# Designing a minibinder for a Roseomonas DUF6876 protein

The target is a DUF6876 domain-containing protein from Roseomonas.

Target sequence: MEWLGVGLQVAFAERLRQDLAGYRDAEPAGRHHHAGVTLQLTEGVMHLANEAGCFWLLDQVCAAQDDPAVRRLTVQIWTLGVSRDRSAALACGDGRGRVLHDRAIAWTDFPLTAVALRVEAGLVALRSER

Starting binder sequence: MKEMTDEEVERLVRRNAARMLELIAEGQKPPEEVVEMFRSRLEDLYKYYRISERGKEIIARAIREAAEAVRQ

Every structure and outcome here is a computed prediction, and none has been tested in the laboratory.

## Trial 1

Would you keep or drop the binder replacement Y48->P? Drop it; predicted binding falls far below that of the reference, the best design so far, which for now is the starting binder.

Y48, in the binder's second helix, hydrogen-bonds to target H32 and rests against target H32 and F55. Proline has neither the aromatic ring nor the hydroxyl, and it tends to break helices. These differences may explain why the variant cannot be placed reliably on the target.

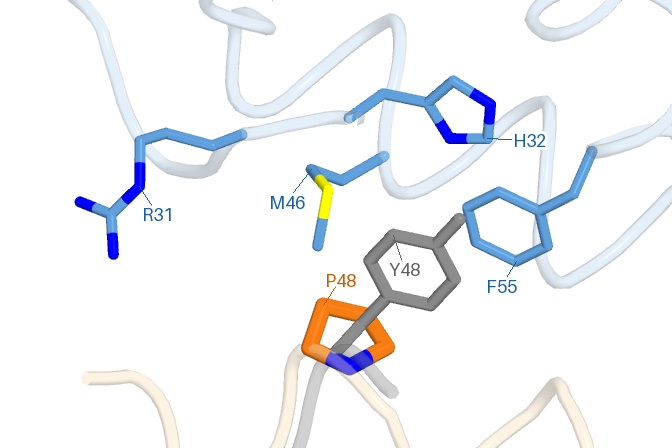
Y48->P is overlaid on the reference pose near target H32, M46 and F55, with the old side chain gray, the new one orange and target residues blue. Each close-up shows one of several predicted models, with close polar atoms joined by dashes; the text counts only contacts that most of the models share.

## Trial 2

Is Y48->K good or bad for binding? Bad, by a large predicted margin.

Lysine suits a helix well, yet this variant also finds no dependable position on the target. Helix breaking is therefore unlikely to be the whole story at position 48. Both replacements remove the tyrosine from target H32 and F55, which suggests that its contacts with those rings matter.

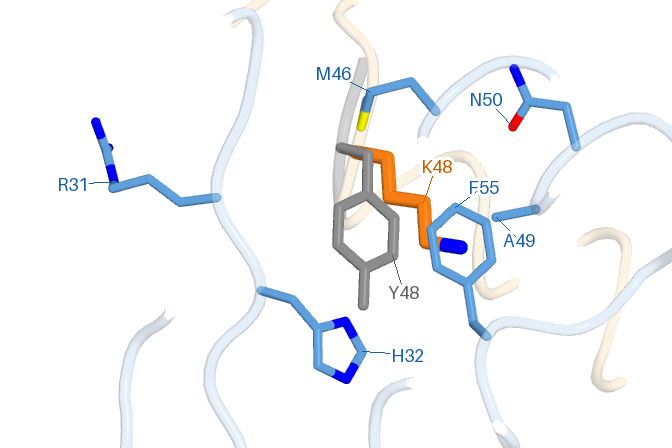
Y48->K is overlaid on the reference pose near target H32, N50 and F55.

## Trial 3

With Q28->V and R41->H, is the binder expected to keep, gain or lose binding? It is likely to lose binding, so the reference stands.

Binder Q28, in the loop after the first helix, hydrogen-bonds to target W107, which valine only grazes. In the second helix, R41 forms a salt bridge with target D109 and a hydrogen bond to the backbone of target G53. Histidine, shorter and mostly uncharged, still touches G53 but makes neither bond. The lost polar contacts are a plausible cause, though the two replacements cannot be judged separately.

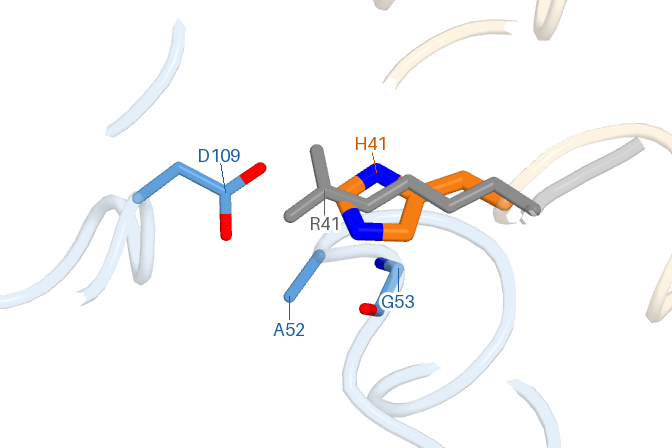
R41->H is shown with target A52, G53 and D109.

## Trial 4

Would you keep or drop Q28->F together with Y48->K? Drop the pair; modelled binding suffers badly.

The binder gives up the side chains that hydrogen-bond to target W107 and H32, and its placement becomes uncertain. Y48->K alone already causes a large loss, so this trial says little about phenylalanine in the loop.

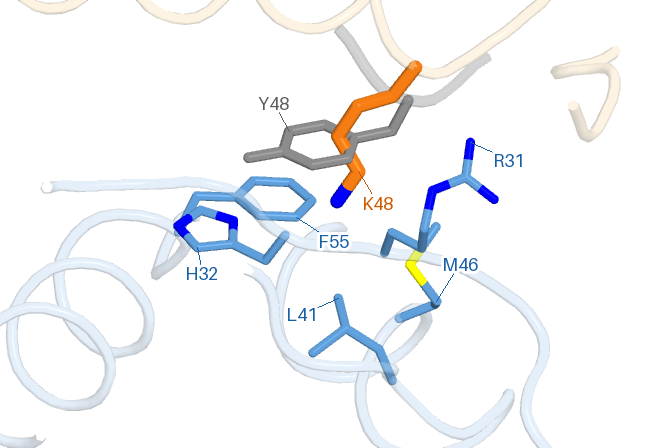
Y48->K is overlaid on the reference pose among target H32, L41, M46 and F55.

## Trial 5

Good or bad for binding: M37->A? Good, the prediction says, and this variant becomes the reference.

Position 37, in the binder's second helix, touches target W107 as either methionine or alanine. With the smaller residue, the binder shifts. Its Q28 now hydrogen-bonds to the backbone of target R84 and meets target D85, and its R41 reaches target W56, while its E26 loses a salt bridge to target R86. Trimming the side chain may let the binder settle more comfortably around the bulky tryptophan.

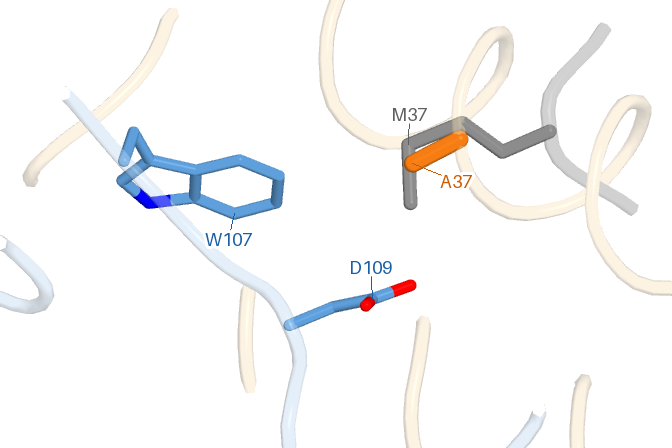
M37->A is shown beside target W107 and D109.

## Trial 6

Should we expect A17->M to preserve, strengthen or weaken binding? It is predicted to weaken binding greatly and is discarded.

A17, in the binder's first helix, has no lasting contact with the target, and the methionine variant has no trustworthy pose. The contacts do not explain this loss. One possibility is that the larger side chain disturbs the binder's own fold.

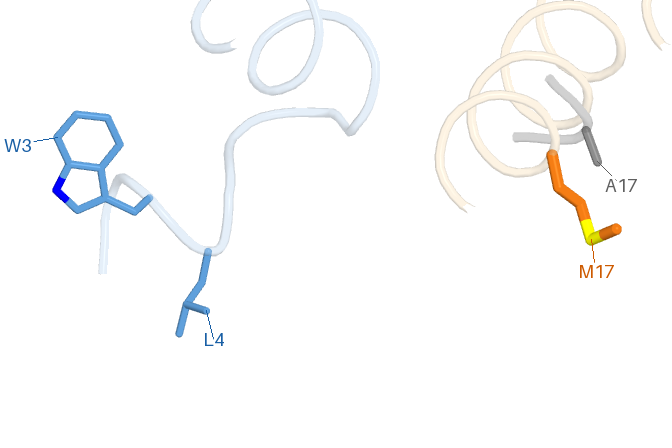
A17->M is shown with target W3 and L4.

## Trial 7

Would you keep E8->K or drop it? Drop it here; computed binding falls sharply.

Binder E8, in the first helix, lies near target E51, so both sides carry a negative charge. Lysine might seem a natural way to relieve the repulsion, but the variant cannot be positioned with confidence. Simple charge matching does not account for the result.

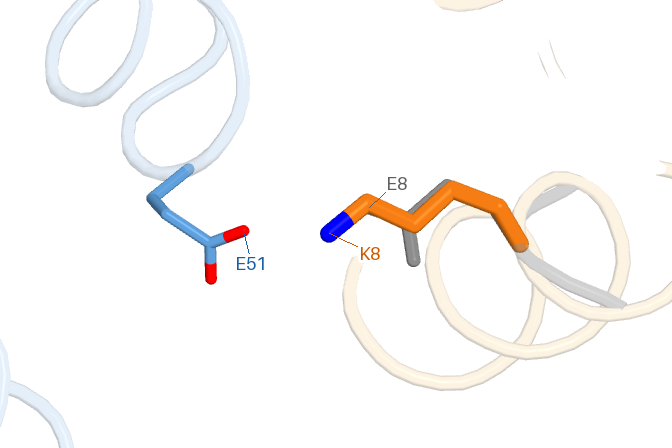
E8->K is overlaid on the reference pose near target E51.

## Trial 8

Is R19->W good or bad for binding? Good; predicted binding improves, and W19 joins A37 in the new reference.

In the binder's first helix, R19 leans on target P111. Tryptophan retains that contact, adds target F12 and R86, and hydrogen-bonds to the backbone of target D109. Its broad ring and NH group probably suit a patch offering both nonpolar surface and a backbone partner.

Nearby contacts also change. Binder E22 gains a hydrogen bond to the backbone of target F12, and binder L23 trades target W107 for R86. Binder R11 loses its salt bridge to target E51, and binder R41 its hydrogen bond to target G53.

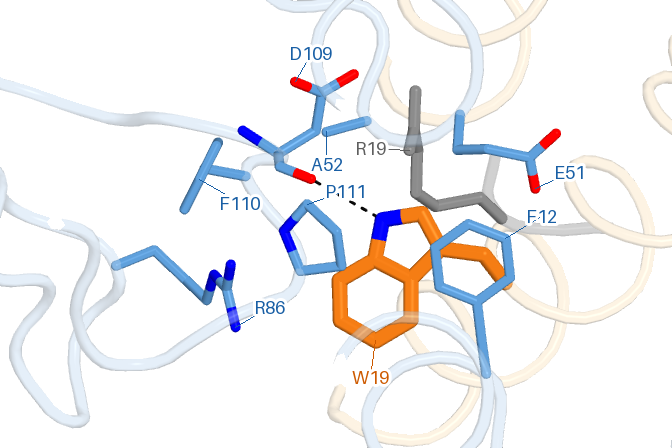
R19->W is shown among target F12, R86, D109 and P111.

## Trial 9

Is a variant with E8->K and A18->E expected to keep, gain or lose binding? It is likely to gain, and both first-helix replacements enter the reference.

By now binder E8 has no stable target contact, and lysine there only brushes target N50. Position 18 touches target V6 both before and after, while binder K2 gains a hydrogen bond to the backbone of target A29. These small changes offer no clear explanation. E8->K fares badly in trial 7, but here it has both W19 and E18 for company, so its effect may depend on the surrounding sequence.

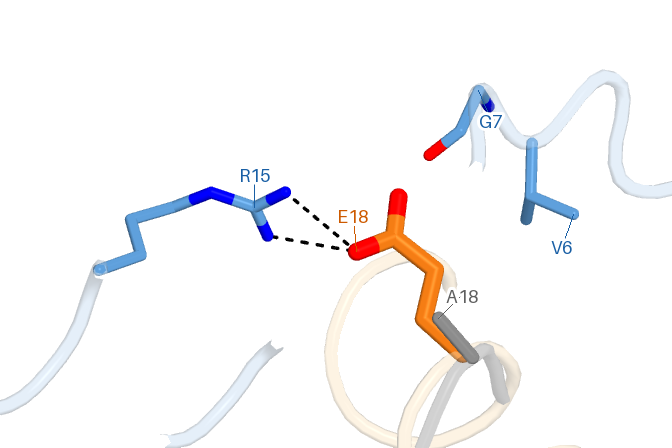
A18->E is shown with target V6, G7 and R15.

## Trial 10

Would you keep or drop K29->F with R41->Q? Drop them; predicted binding is far worse.

Binder K29 lies against target W107 from the loop. Binder R41 now hydrogen-bonds to the backbones of target E51, A52 and D109, besides forming its salt bridge with D109. Glutamine lacks arginine's charge and reach, and no reliable pose emerges. Losing that network is a likely cause, although K29->F may contribute.

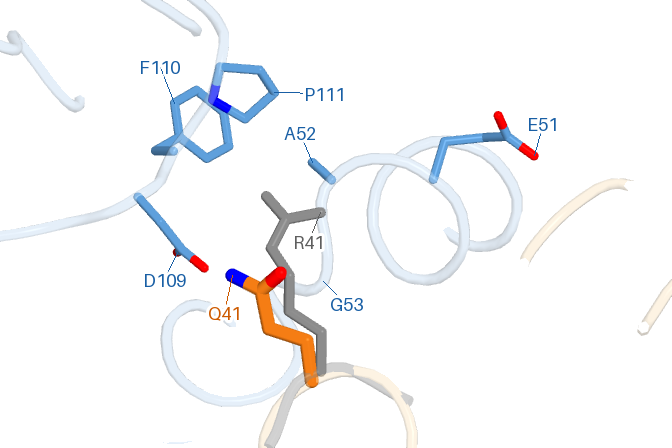
R41->Q is overlaid on the reference pose near target E51, A52, G53 and D109.

## Trial 11

Good or bad for binding: Q28->L? Neither; the prediction is about the same, and the reference is unchanged.

This binder loop position loses its hydrogen bond to the backbone of target R84, but leucine stays against target D85 and also meets target R86. The added contact may offset the missing bond.

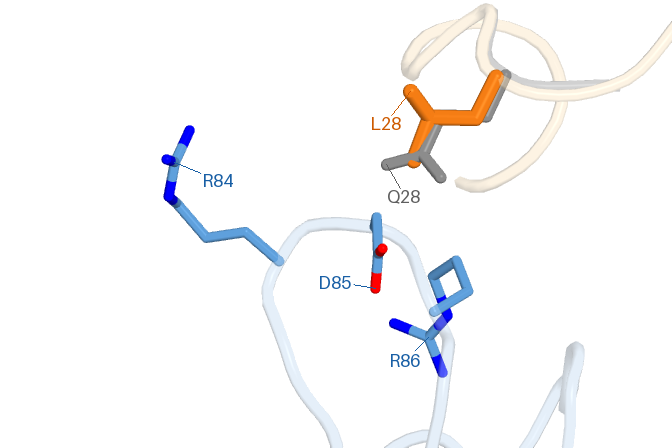
Q28->L is shown beside target R84, D85 and R86.

## Trial 12

What is expected of Q28->L with Y49->N: binding kept, gained or lost? A gain is predicted, and the pair is carried into the reference.

Binder L28 touches target D85, again without the bond to target R84. In the loop after the second helix, N49 preserves tyrosine's hydrogen bond to target N50 but not its close packing. The binder shifts, and its K2 gains a salt bridge to target E43, its M4 meets target N50, and its R15 hydrogen-bonds to target Q9 and escapes the like charge of target R15. Its contacts from K2 to target A29 and from L12 to target N50 disappear.

Since Q28->L alone is neutral, the gain appears to need Y49->N, either by itself or in partnership with L28.

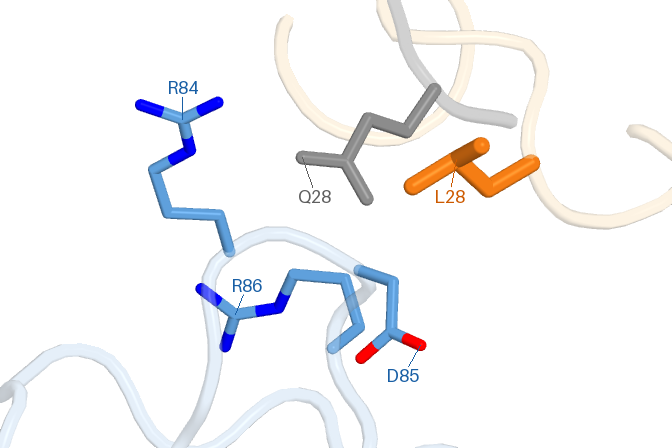
Q28->L, from the paired variant, is shown with target R84, D85 and R86.

## Trial 13

Would you keep or drop R41->Y with Y48->F? Drop them; modelled binding suffers greatly.

The binder adopts a different pose. Its Y41 contacts target W107 and hydrogen-bonds to target D109, but the salt bridge and arginine's backbone bonds are gone. Its F48 sits against target W56 and D59 instead of H32 and F55. The new contacts seem a poor substitute for the old, though either replacement could be responsible.

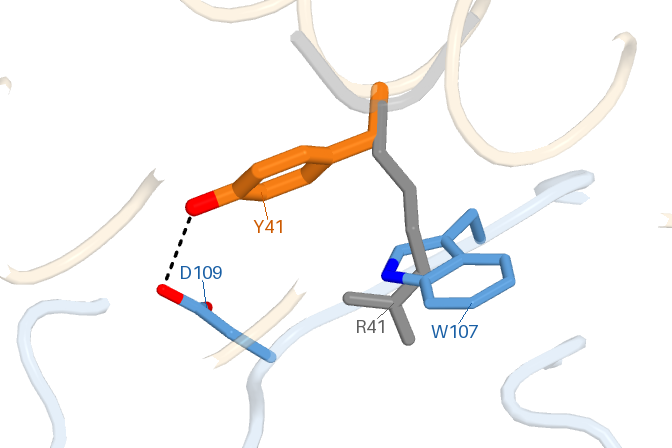
R41->Y is shown near target W107 and D109, with the old binder overlaid on the new pose.

## Trial 14

Are R15->E and E26->R together good or bad for binding? Neither; computed binding hardly moves, and the reference stays.

Both sit in the binder's first helix. E15 retains contact with target F12, loses the hydrogen bond to target Q9, and forms a salt bridge with target R15. Like charges also meet: binder E15 with target E51, binder R26 with target R86, and binder R11 with target R15. Gains and penalties may roughly cancel.

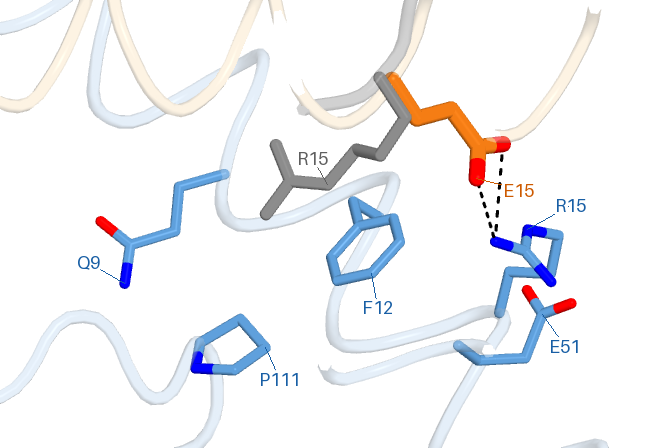
Binder R15->E is shown with target Q9, F12, R15 and E51.

## Trial 15

Is binder R15->V expected to keep, gain or lose binding? It is likely to keep about the same binding, so it is not adopted.

Valine cannot hydrogen-bond to target Q9, but it still rests on target F12. Arginine, glutamate and valine all make that contact, which suggests that the bond to Q9 is dispensable.

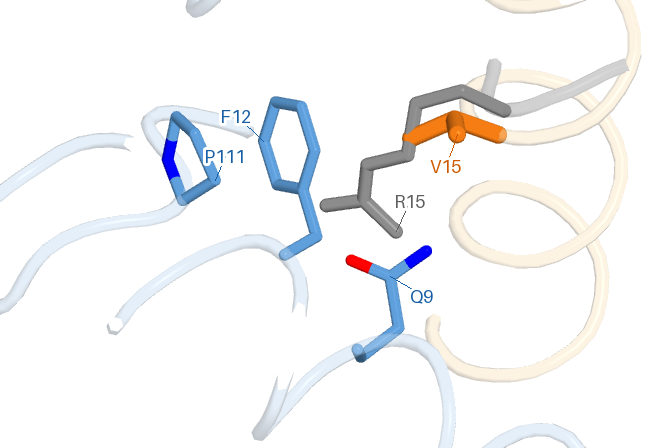
Binder R15->V is shown with target Q9, F12 and P111.

## Trial 16

Would you keep or drop K2->L with L23->E? Drop them; predicted binding falls steeply.

Near the binder's N-terminus, L2 touches target A29 and M46 but loses lysine's salt bridge to target E43. In the first helix, L23 nestles against target R86, W107 and D109. Glutamate there pairs with R86 but also approaches negatively charged D109. Binder W19 meets target A52 while losing target R86 and its backbone bond to D109, and binder L28 leaves target D85. Charge at position 23 may unsettle this whole patch, but its effect cannot be separated from that of K2->L.

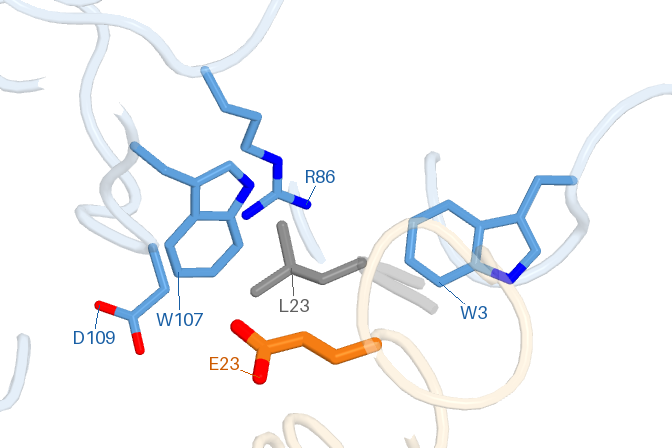
L23->E is shown with target R86, W107 and D109.

## The resulting design

The best design overall is the reference established in trial 12: MKEMTDEKVERLVRRNAEWMLELIAEGLKPPEEVVEAFRSRLEDLYKYNRISERGKEIIARAIREAAEAVRQ

It carries E8->K, A18->E, R19->W, Q28->L, M37->A and Y49->N. It is predicted to bind far better than the starting binder, and its interface is modelled with confidence.

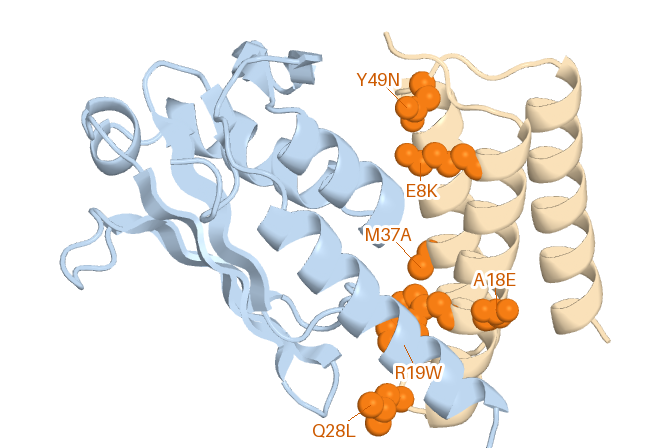
The final complex shows the target in pale blue and the binder in pale orange, with side chains that differ from the start as orange spheres.

## What this target wants from a binder

The predictions favor tryptophan at binder position 19, against target R86, D109 and P111, and tyrosine at 48, against target H32 and F55. They also favor keeping arginine at 41, where it pairs with target D109 and bonds to nearby backbone, although R41 is only ever replaced alongside another residue.

Around these anchors, they favor a small residue at 37 beside target W107 and, with L28 present, asparagine at 49 beside target N50. Nonpolar L23 and positive K2 are worth retaining on their joint evidence. Binder positions 15 and 28 are more forgiving, accepting valine and leucine respectively.

The predictions argue against proline or lysine at 48, methionine at 17, and combinations that remove R41. They also counsel caution with charge matching, because a residue that attracts target R86 or R15 can land beside a like charge on target D109 or E51.